A tryptophan on a β-strand is the most distinctive residue of this site on a YcfA family protein from the Microgenomates group. The design facing it is a helical minibinder of 93 residues. Every structure described here, and every gain, loss or lack of change in binding, is a computed estimate rather than a measurement.

Target: MPHNPPLSYRDVIKILKNLGFTPARHASGSHETWKLLRSNRWYSVTVYFHGGQNFQLPPKTLKSMIEQSGFSPEEFYSAKKKKLK

Starting binder: SEAERIIRAAGMTPKEFRALVLRLAREAKAEMRRTGTPLIIFGVTAVMNKVARESSASPKIQELIFDNLHQYLEELFARRRAAGLGGLALLDQ

Modelled complex:
Amino acid sequence: MPHNPPLSYRDVIKILKNLGFTPARHASGSHETWKLLRSNRWYSVTVYFHGGQNFQLPPKTLKSMIEQSGFSPEEFYSAKKKKLK
Amino acid sequence: SEAERIIRAAGMTPKEFRALVLRLAREAKAEMRRTGTPLIIFGVTAVMNKVARESSASPKIQELIFDNLHQYLEELFARRRAAGLGGLALLDQ
């Protein structure tokens, strides 16, 4: 059974960068968009921000972010320590 | 406008772009409610996937289109929200 341990906002941003996502241009509001063109398809991940860098994301929101990324949970969590050159 | 130039470079008129975004947003309505994903993000991503499938634009050009389209729609919807229009109703105009 897949398990999605808690991640902070800072953790998610680090993961997205390591997976190759880049932030979209500025927009007003409480959301940040990160985008990636991969295998001729665009993926976008909406990152919801309400607290500081250490704010832990709600489990349902985190699951949705992982799904939006197009990566498996294993790949997503592995990117916490893995960086792209 | 720059957004119109970018949309036309992706092979669409502004009217066709609006219609595409509205259709895709309606089809994705349940997913948006489940995840809290903004309607604009669904629309931009869907248009950009059409660009990726149907255009020879380089990844760098596609990224530029993504960013400018996203900013344009966010600004448009911010103005319409200030005028008291609802979320999905913003796409029906």
């Amino acid at each position: 059974m897949p398990h999605n341990p808690p991640l902070s906002y800072r953790d998610v941003i680090k993961i997205l960068k390591n997976l190759g996502f880049t932030p979209a241009r500025h927009a007003s509001g409480s959301h940040e968009t990160w985008k990636l063109l991969r295998s001729n398809r665009w993926y976008s991940v909406t990152v919801y921000f309400h607290g500081g860098q250490n704010f832990q994301l709600p489990p349902k929101t985190l699951k949705s972010m992982i799904e939006q990324s197009g990566f498996s949970p294993e790949e997503f969590y592995s990117a916490k320590k893995k960086k792209l050159k | 406008s720059e957004a119109e130039r970018i949309i036309r470079a992706a092979g669409m008129t502004p009217k066709e772009f609006r219609a595409l975004v509205l259709r895709l947003a309606r089809e994705a309505k349940a997913e948006m409610r489940r995840t809290g994903t903004p309607l604009i993000i669904f629309g931009v991503t869907a248009v950009m996937n059409k660009v990726a499938r149907e255009s020879s634009a380089s990844p760098k050009i596609q990224e530029l289109i993504f960013d400018n389209l996203h900013q344009y729609l966010e600004e448009l919807f911010a103005r319409r929200r200030a005028a008291g229009l609802g979320g999905l109703a913003l796409l029906d105009q």

The tryptophan is target W42, and it starts out surrounded by T45, M48 and N49 of binder helix 3 and Q62, E63 and F66 of helix 4. Nearby, target K35 forms salt bridges with binder E63 and D67. All substitutions are in the binder, and each variant is made from and compared with the parent sequence, meaning the best design so far.

The first variant combines N49→D and Q71→M. N49 lies against target W42 and hydrogen-bonds to its backbone, while Q71 only grazes target R25 and H26. The variant is predicted to bind more weakly, and no reliable pose emerges. Aspartate cannot donate a hydrogen bond as asparagine does, which may matter here, though the two substitutions are not tested separately.

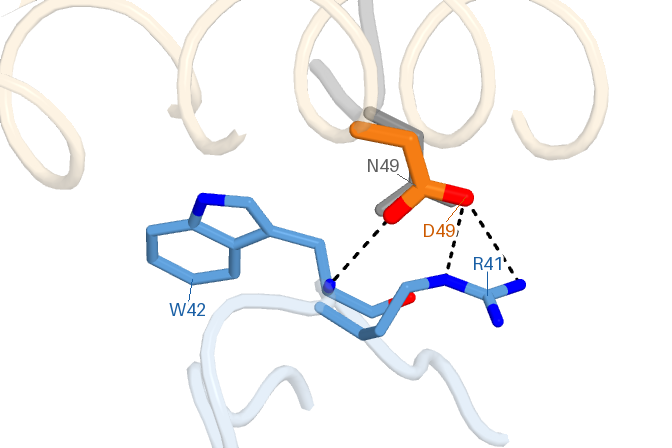
N49→D beside target R41 and W42, with the old side chain gray, the new one orange and target residues blue. Here and below, any dashes link polar atoms that lie close in one sampled model; some don't hold up in repeat predictions, and the text doesn't count them.

Next come M48→V, N49→I and E74→S. M48 and N49 both rest on target W42, whereas E74, on helix 4, has no steady partner. This is expected to be a much weaker binder, and its placement is uncertain. Two β-branched side chains plausibly lack the reach of methionine and the hydrogen bonding of asparagine.

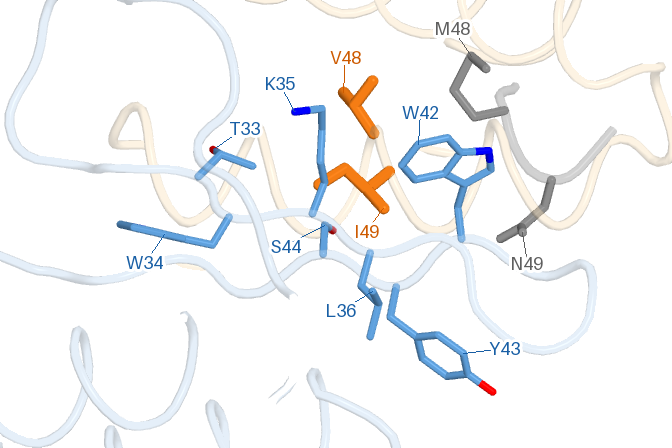
N49→I and M48→V, overlaid on the parent's pose near target K35, W42 and S44.

A52→K, F66→V and E74→L alter both helices. A52 touches target N40 and hydrogen-bonds to it through the backbone, F66 lies across target A24, K35 and W42, and E74 is unengaged. The variant is predicted to bind far more weakly. Without a dependable pose, one can only suspect that lysine crowds N40 or that valine leaves the ring's space unfilled.

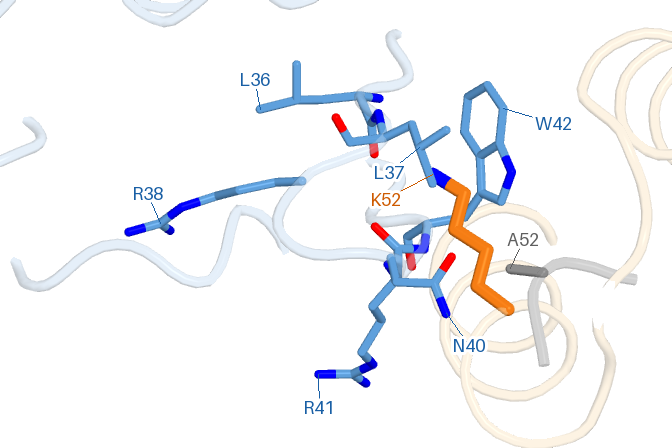
A52→K, superimposed on the parent's pose near target L37, N40 and W42.

Another variant carries R33→K, I41→V and E63→F. Binder R33, on helix 2, makes no lasting contact; I41, on helix 3, sits on target T33; and E63 hydrogen-bonds to target T22 besides meeting K35 and W42. Predicted binding is about the same, so the parent sequence stays. V41 still reaches T33, and F63 covers target K35, L37 and W42. Binder H70 gains a hydrogen bond to T33 as binder T37 loses one to target Q68. New packing may offset the lost polar contacts, or those may simply contribute little.

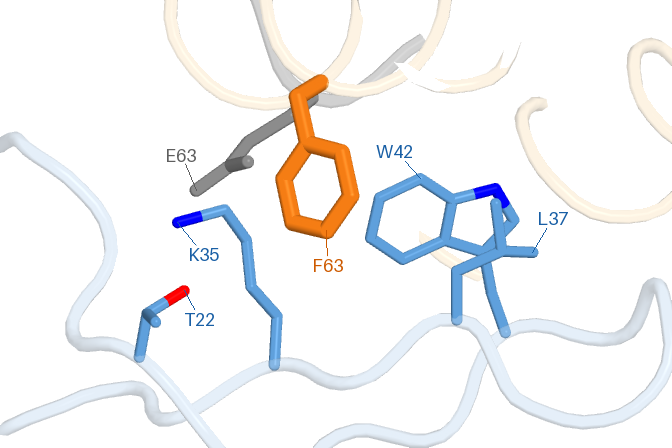
E63→F among target T22, K35, L37 and W42.

T35→N, T37→Q, N49→I and Q62→V arrive together. Binder T35, on helix 2, touches target S64, and loop residue T37 hydrogen-bonds to target Q68, while N49 and Q62 each hydrogen-bond to W42. The result is expected to be a far weaker binder, with no well-defined pose. Losing the amides around the tryptophan is a likely cause, although the threonine replacements could contribute.

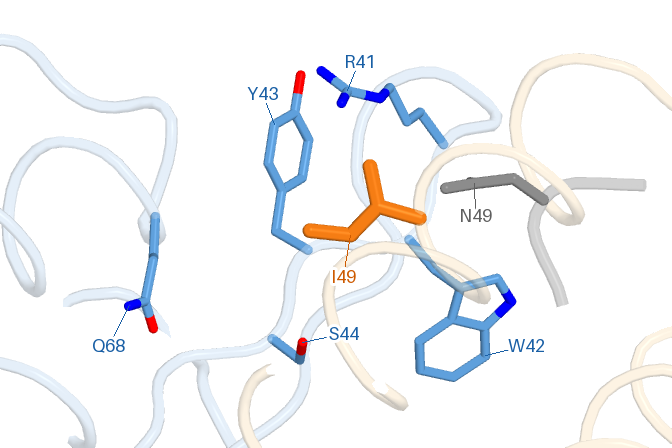
N49→I, placed on the parent's pose near target R41, W42, Y43 and S44.

On helix 4, E63→T, F66→E, D67→Q and A78→Y rearrange the charges. E63 and D67 pair with target K35, F66 covers target A24, K35 and W42, and A78 has no stable contact. This variant is predicted to bind more tightly and becomes the parent sequence. The pose shifts: E66 takes over the K35 salt bridge and still lies against W42, T63 and Q67 only skim the target, and Y78 stays free. Q62 picks up target L37 and a hydrogen bond to N40, while binder T37 and P38 lose target Q68 and T46, respectively. The benefit may come from the new seating, and no single substitution can claim it.

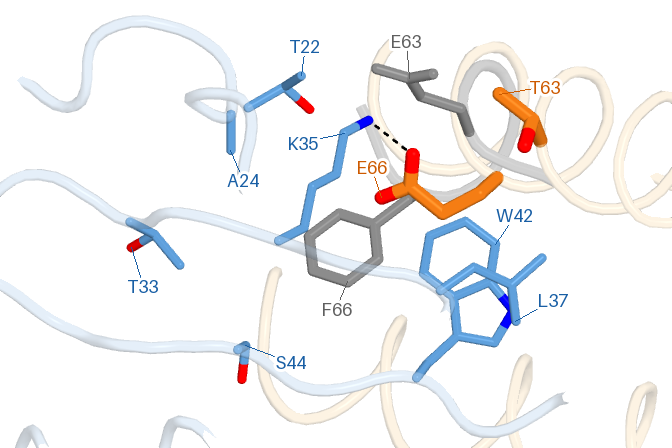
F66→E and E63→T near target T22, K35, L37 and W42.

M48→A, E66→K and E74→I follow. M48 leans on target W42, E66 pairs with target K35, and E74 now brushes target R25. The variant is predicted to bind much more weakly and cannot be placed reliably. Alanine probably gives up packing on the tryptophan, and lysine would face another positive charge at K35.

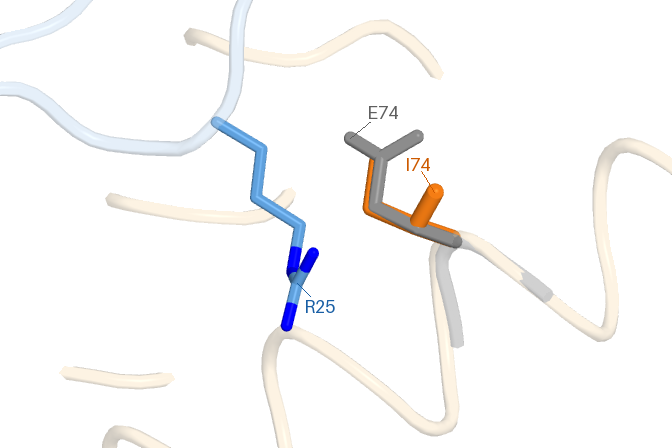
E74→I, overlaid on the parent's pose beside target R25.

Helix 3 receives I41→Y, F42→T and T45→S. I41 rests on target T33 and S44, T45 touches target W42, and binder F42 has no steady target contact. A much weaker binder is expected, and the pose is unresolved. Tyrosine may be too bulky against the sheet, or removing F42 may disturb the binder's own packing.

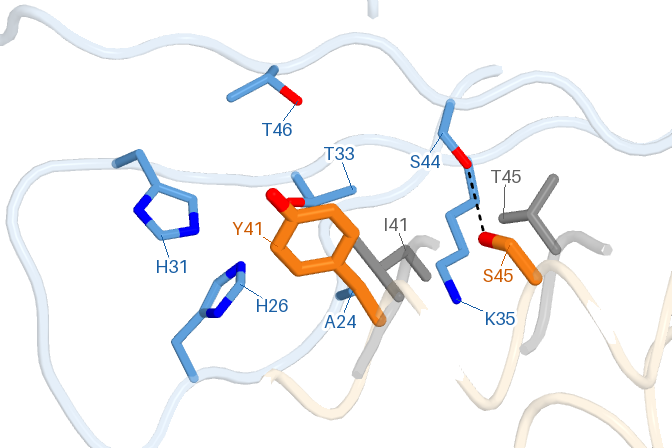
I41→Y and T45→S near target H31, T33, S44 and T46.

The pair A52→G and Q62→M changes residues that both hydrogen-bond to target N40. Q62 also bonds to target W42 and touches L37. This variant is predicted to bind far more weakly, with no trustworthy pose. Glycine tends to loosen helices and methionine lacks glutamine's amide, so either could be responsible.

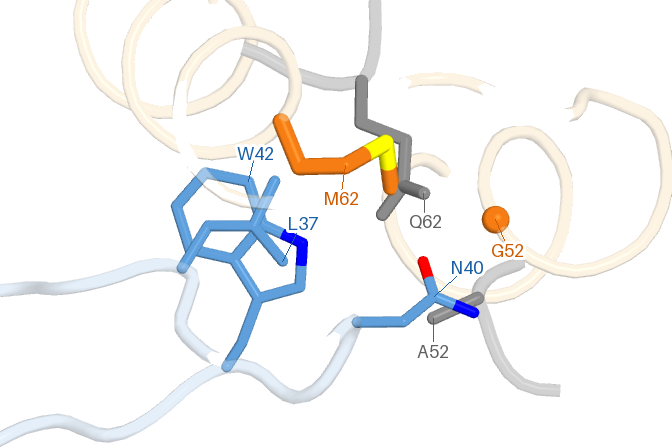
Q62→M and A52→G, superimposed on the parent's pose with target L37, N40 and W42.

Q67→D restores the original aspartate where glutamine only brushes target K35, and G84→K changes a loop residue with no lasting contact. Binding is predicted to be essentially unchanged, and neither substitution is kept. D67 forms salt bridges with target R25 and K35, but such pairs may barely repay the cost of shedding water.

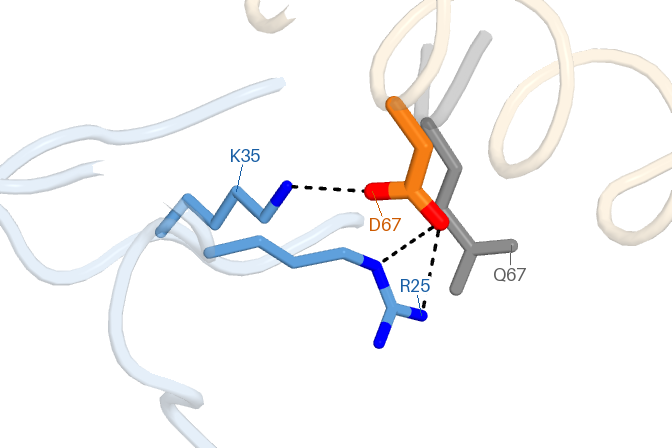
Q67→D with target R25 and K35.

With M48→F and E74→N, the residues replaced are the methionine on target W42 and the glutamate grazing target R25. The variant is expected to be a far weaker binder, and no convincing pose appears. Valine, alanine and phenylalanine at 48 all accompany large losses, suggesting a need for a long, flexible chain, although position 74 changes in each case too.

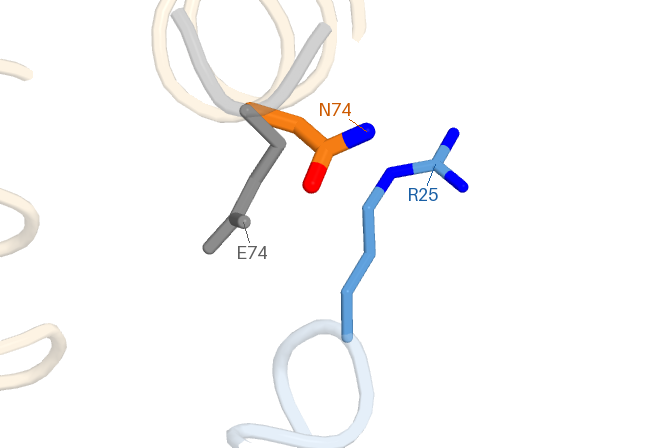
E74→N, placed on the parent's pose beside target R25.

I41→T, Q62→E and Q71→V come next. I41 covers target T33 and S44, Q62 hydrogen-bonds to target N40 and W42, and Q71 now bonds to target R25. The combination is predicted to bind much more weakly, leaving its position unclear. Threonine offers less nonpolar surface, and glutamate keeps glutamine's shape without its hydrogen-bond donor, so both are plausible causes, as is the loss of Q71.

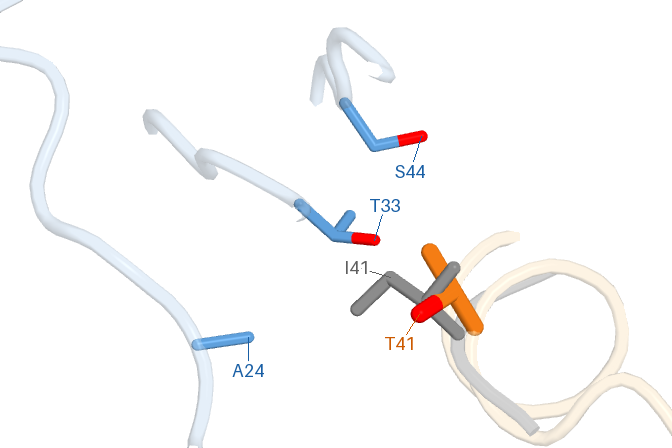
I41→T, overlaid on the parent's pose near target A24, T33 and S44.

E66→F returns a ring to the position that pairs with target K35 and touches W42, while F77→E replaces a helix 4 residue with no steady target contact. This is expected to be a stronger binder, and both substitutions carry forward. F66 lies on K35 and W42 without the salt bridge, and Q62 loses touch with target L37. A ring probably suits the indole and the lysine's hydrocarbon stem better than glutamate does, though E77 could help indirectly.

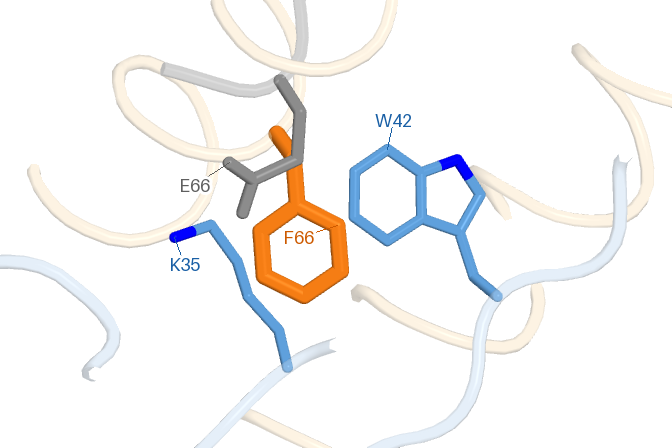
E66→F against target K35 and W42.

P14→L, F66→Y and Q67→D are then combined. P14, on helix 2, has no stable contact, F66 rests on target K35 and W42, and Q67 skims K35. The variant is predicted to bind more tightly and becomes the parent sequence. Y66 keeps the packing and adds a hydrogen bond to target S44, D67 pairs with K35, and L14 remains unengaged. Binder H70 and E74 gain hydrogen bonds to target T33 and H31, respectively, while T45 leaves W42 and Q62 loses its N40 bond. Since Q67→D appears earlier in a neutral variant, the tyrosine hydroxyl is an attractive explanation, but it is not isolated.

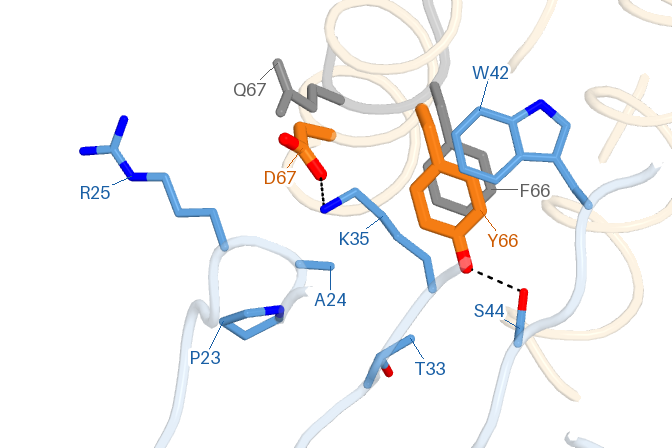
F66→Y and Q67→D near target R25, K35, W42 and S44.

Another set is I61→M, Y66→F, E74→M and Y78→A, all on helix 4. I61 has no lasting contact, Y66 and E74 hydrogen-bond to target S44 and H31, and Y78 grazes target S28. A weaker binder is expected. F66 still packs, M74 meets target H26 and T45 regains W42, but both hydrogen bonds disappear and H70 no longer packs against target T33. This fits a contribution from those polar contacts without showing which matters more.

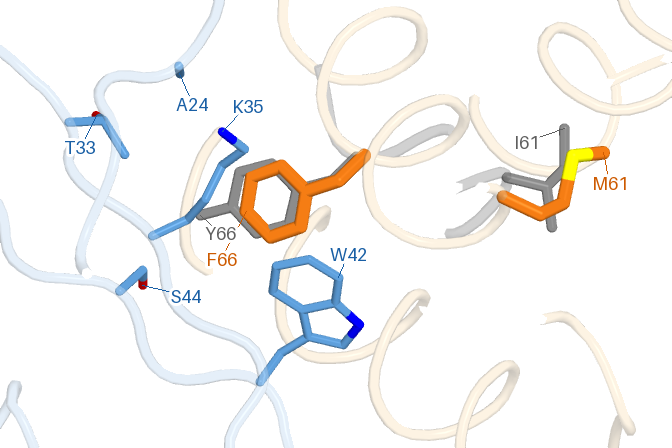
Y66→F and I61→M, with target T33, K35, W42 and S44.

P59→D, Y66→E and Q71→M also fall on helix 4. P59 sits on target L37, Y66 engages target K35, W42 and S44, and Q71 lies along target R25. The variant is predicted to bind far more weakly. D59 still touches L37, M71 scarcely reaches R25, and E66 recovers the K35 salt bridge. T45 returns to W42, and Q62 trades W42 packing for L37 and N40, but the hydrogen bonds from binder positions 66, 70 and 74 vanish. The salt bridge seems a poor exchange for tyrosine, suggesting that the earlier gain with E66 depends on its accompanying substitutions.

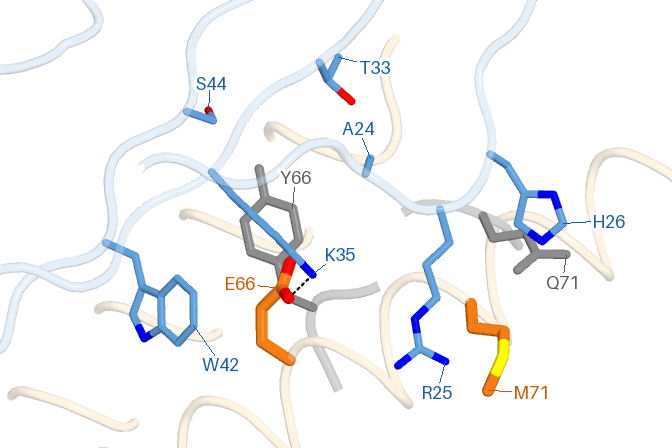
Y66→E and Q71→M near target R25, K35, W42 and S44.

The best design overall is therefore the variant that introduces P14→L, F66→Y and Q67→D. Its net changes from the start are P14→L, E63→T, F66→Y, F77→E and A78→Y, and it is predicted to bind far more tightly than the starting binder, with a confidently modelled interface.

Final binder: SEAERIIRAAGMTLKEFRALVLRLAREAKAEMRRTGTPLIIFGVTAVMNKVARESSASPKIQTLIYDNLHQYLEELEYRRRAAGLGGLALLDQ

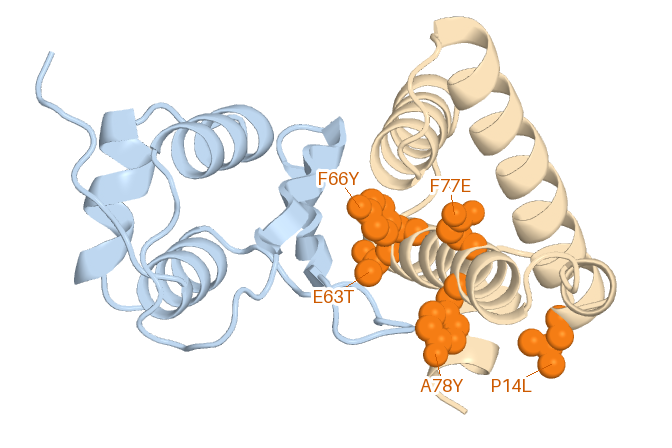
The whole final complex, with the target pale blue, the binder pale orange and side chains that differ from the start as orange spheres.

The predictions favor a binder that surrounds target W42 with both packing and hydrogen bonds: a flexible methionine at 48, amides at 49 and 62, and an aromatic ring at 66, preferably tyrosine, which also covers target K35 and reaches S44. Around that core, they favor keeping an aliphatic residue at binder 41 against target T33, alanine at 52 beside target N40, and proline at 59 on target L37. Binder T45, D67, H70 and E74 supply polar contacts to target S44, K35, T33 and H31, respectively, while position 63 accepts quite different side chains.

Because the substitutions come in groups, these preferences are inferences. The predictions argue against replacing the amides with acidic or nonpolar residues, reshaping position 48, or putting a small or positive residue at 66. They also give little reason to pursue salt bridges to target K35 at the expense of aromatic packing beside the tryptophan.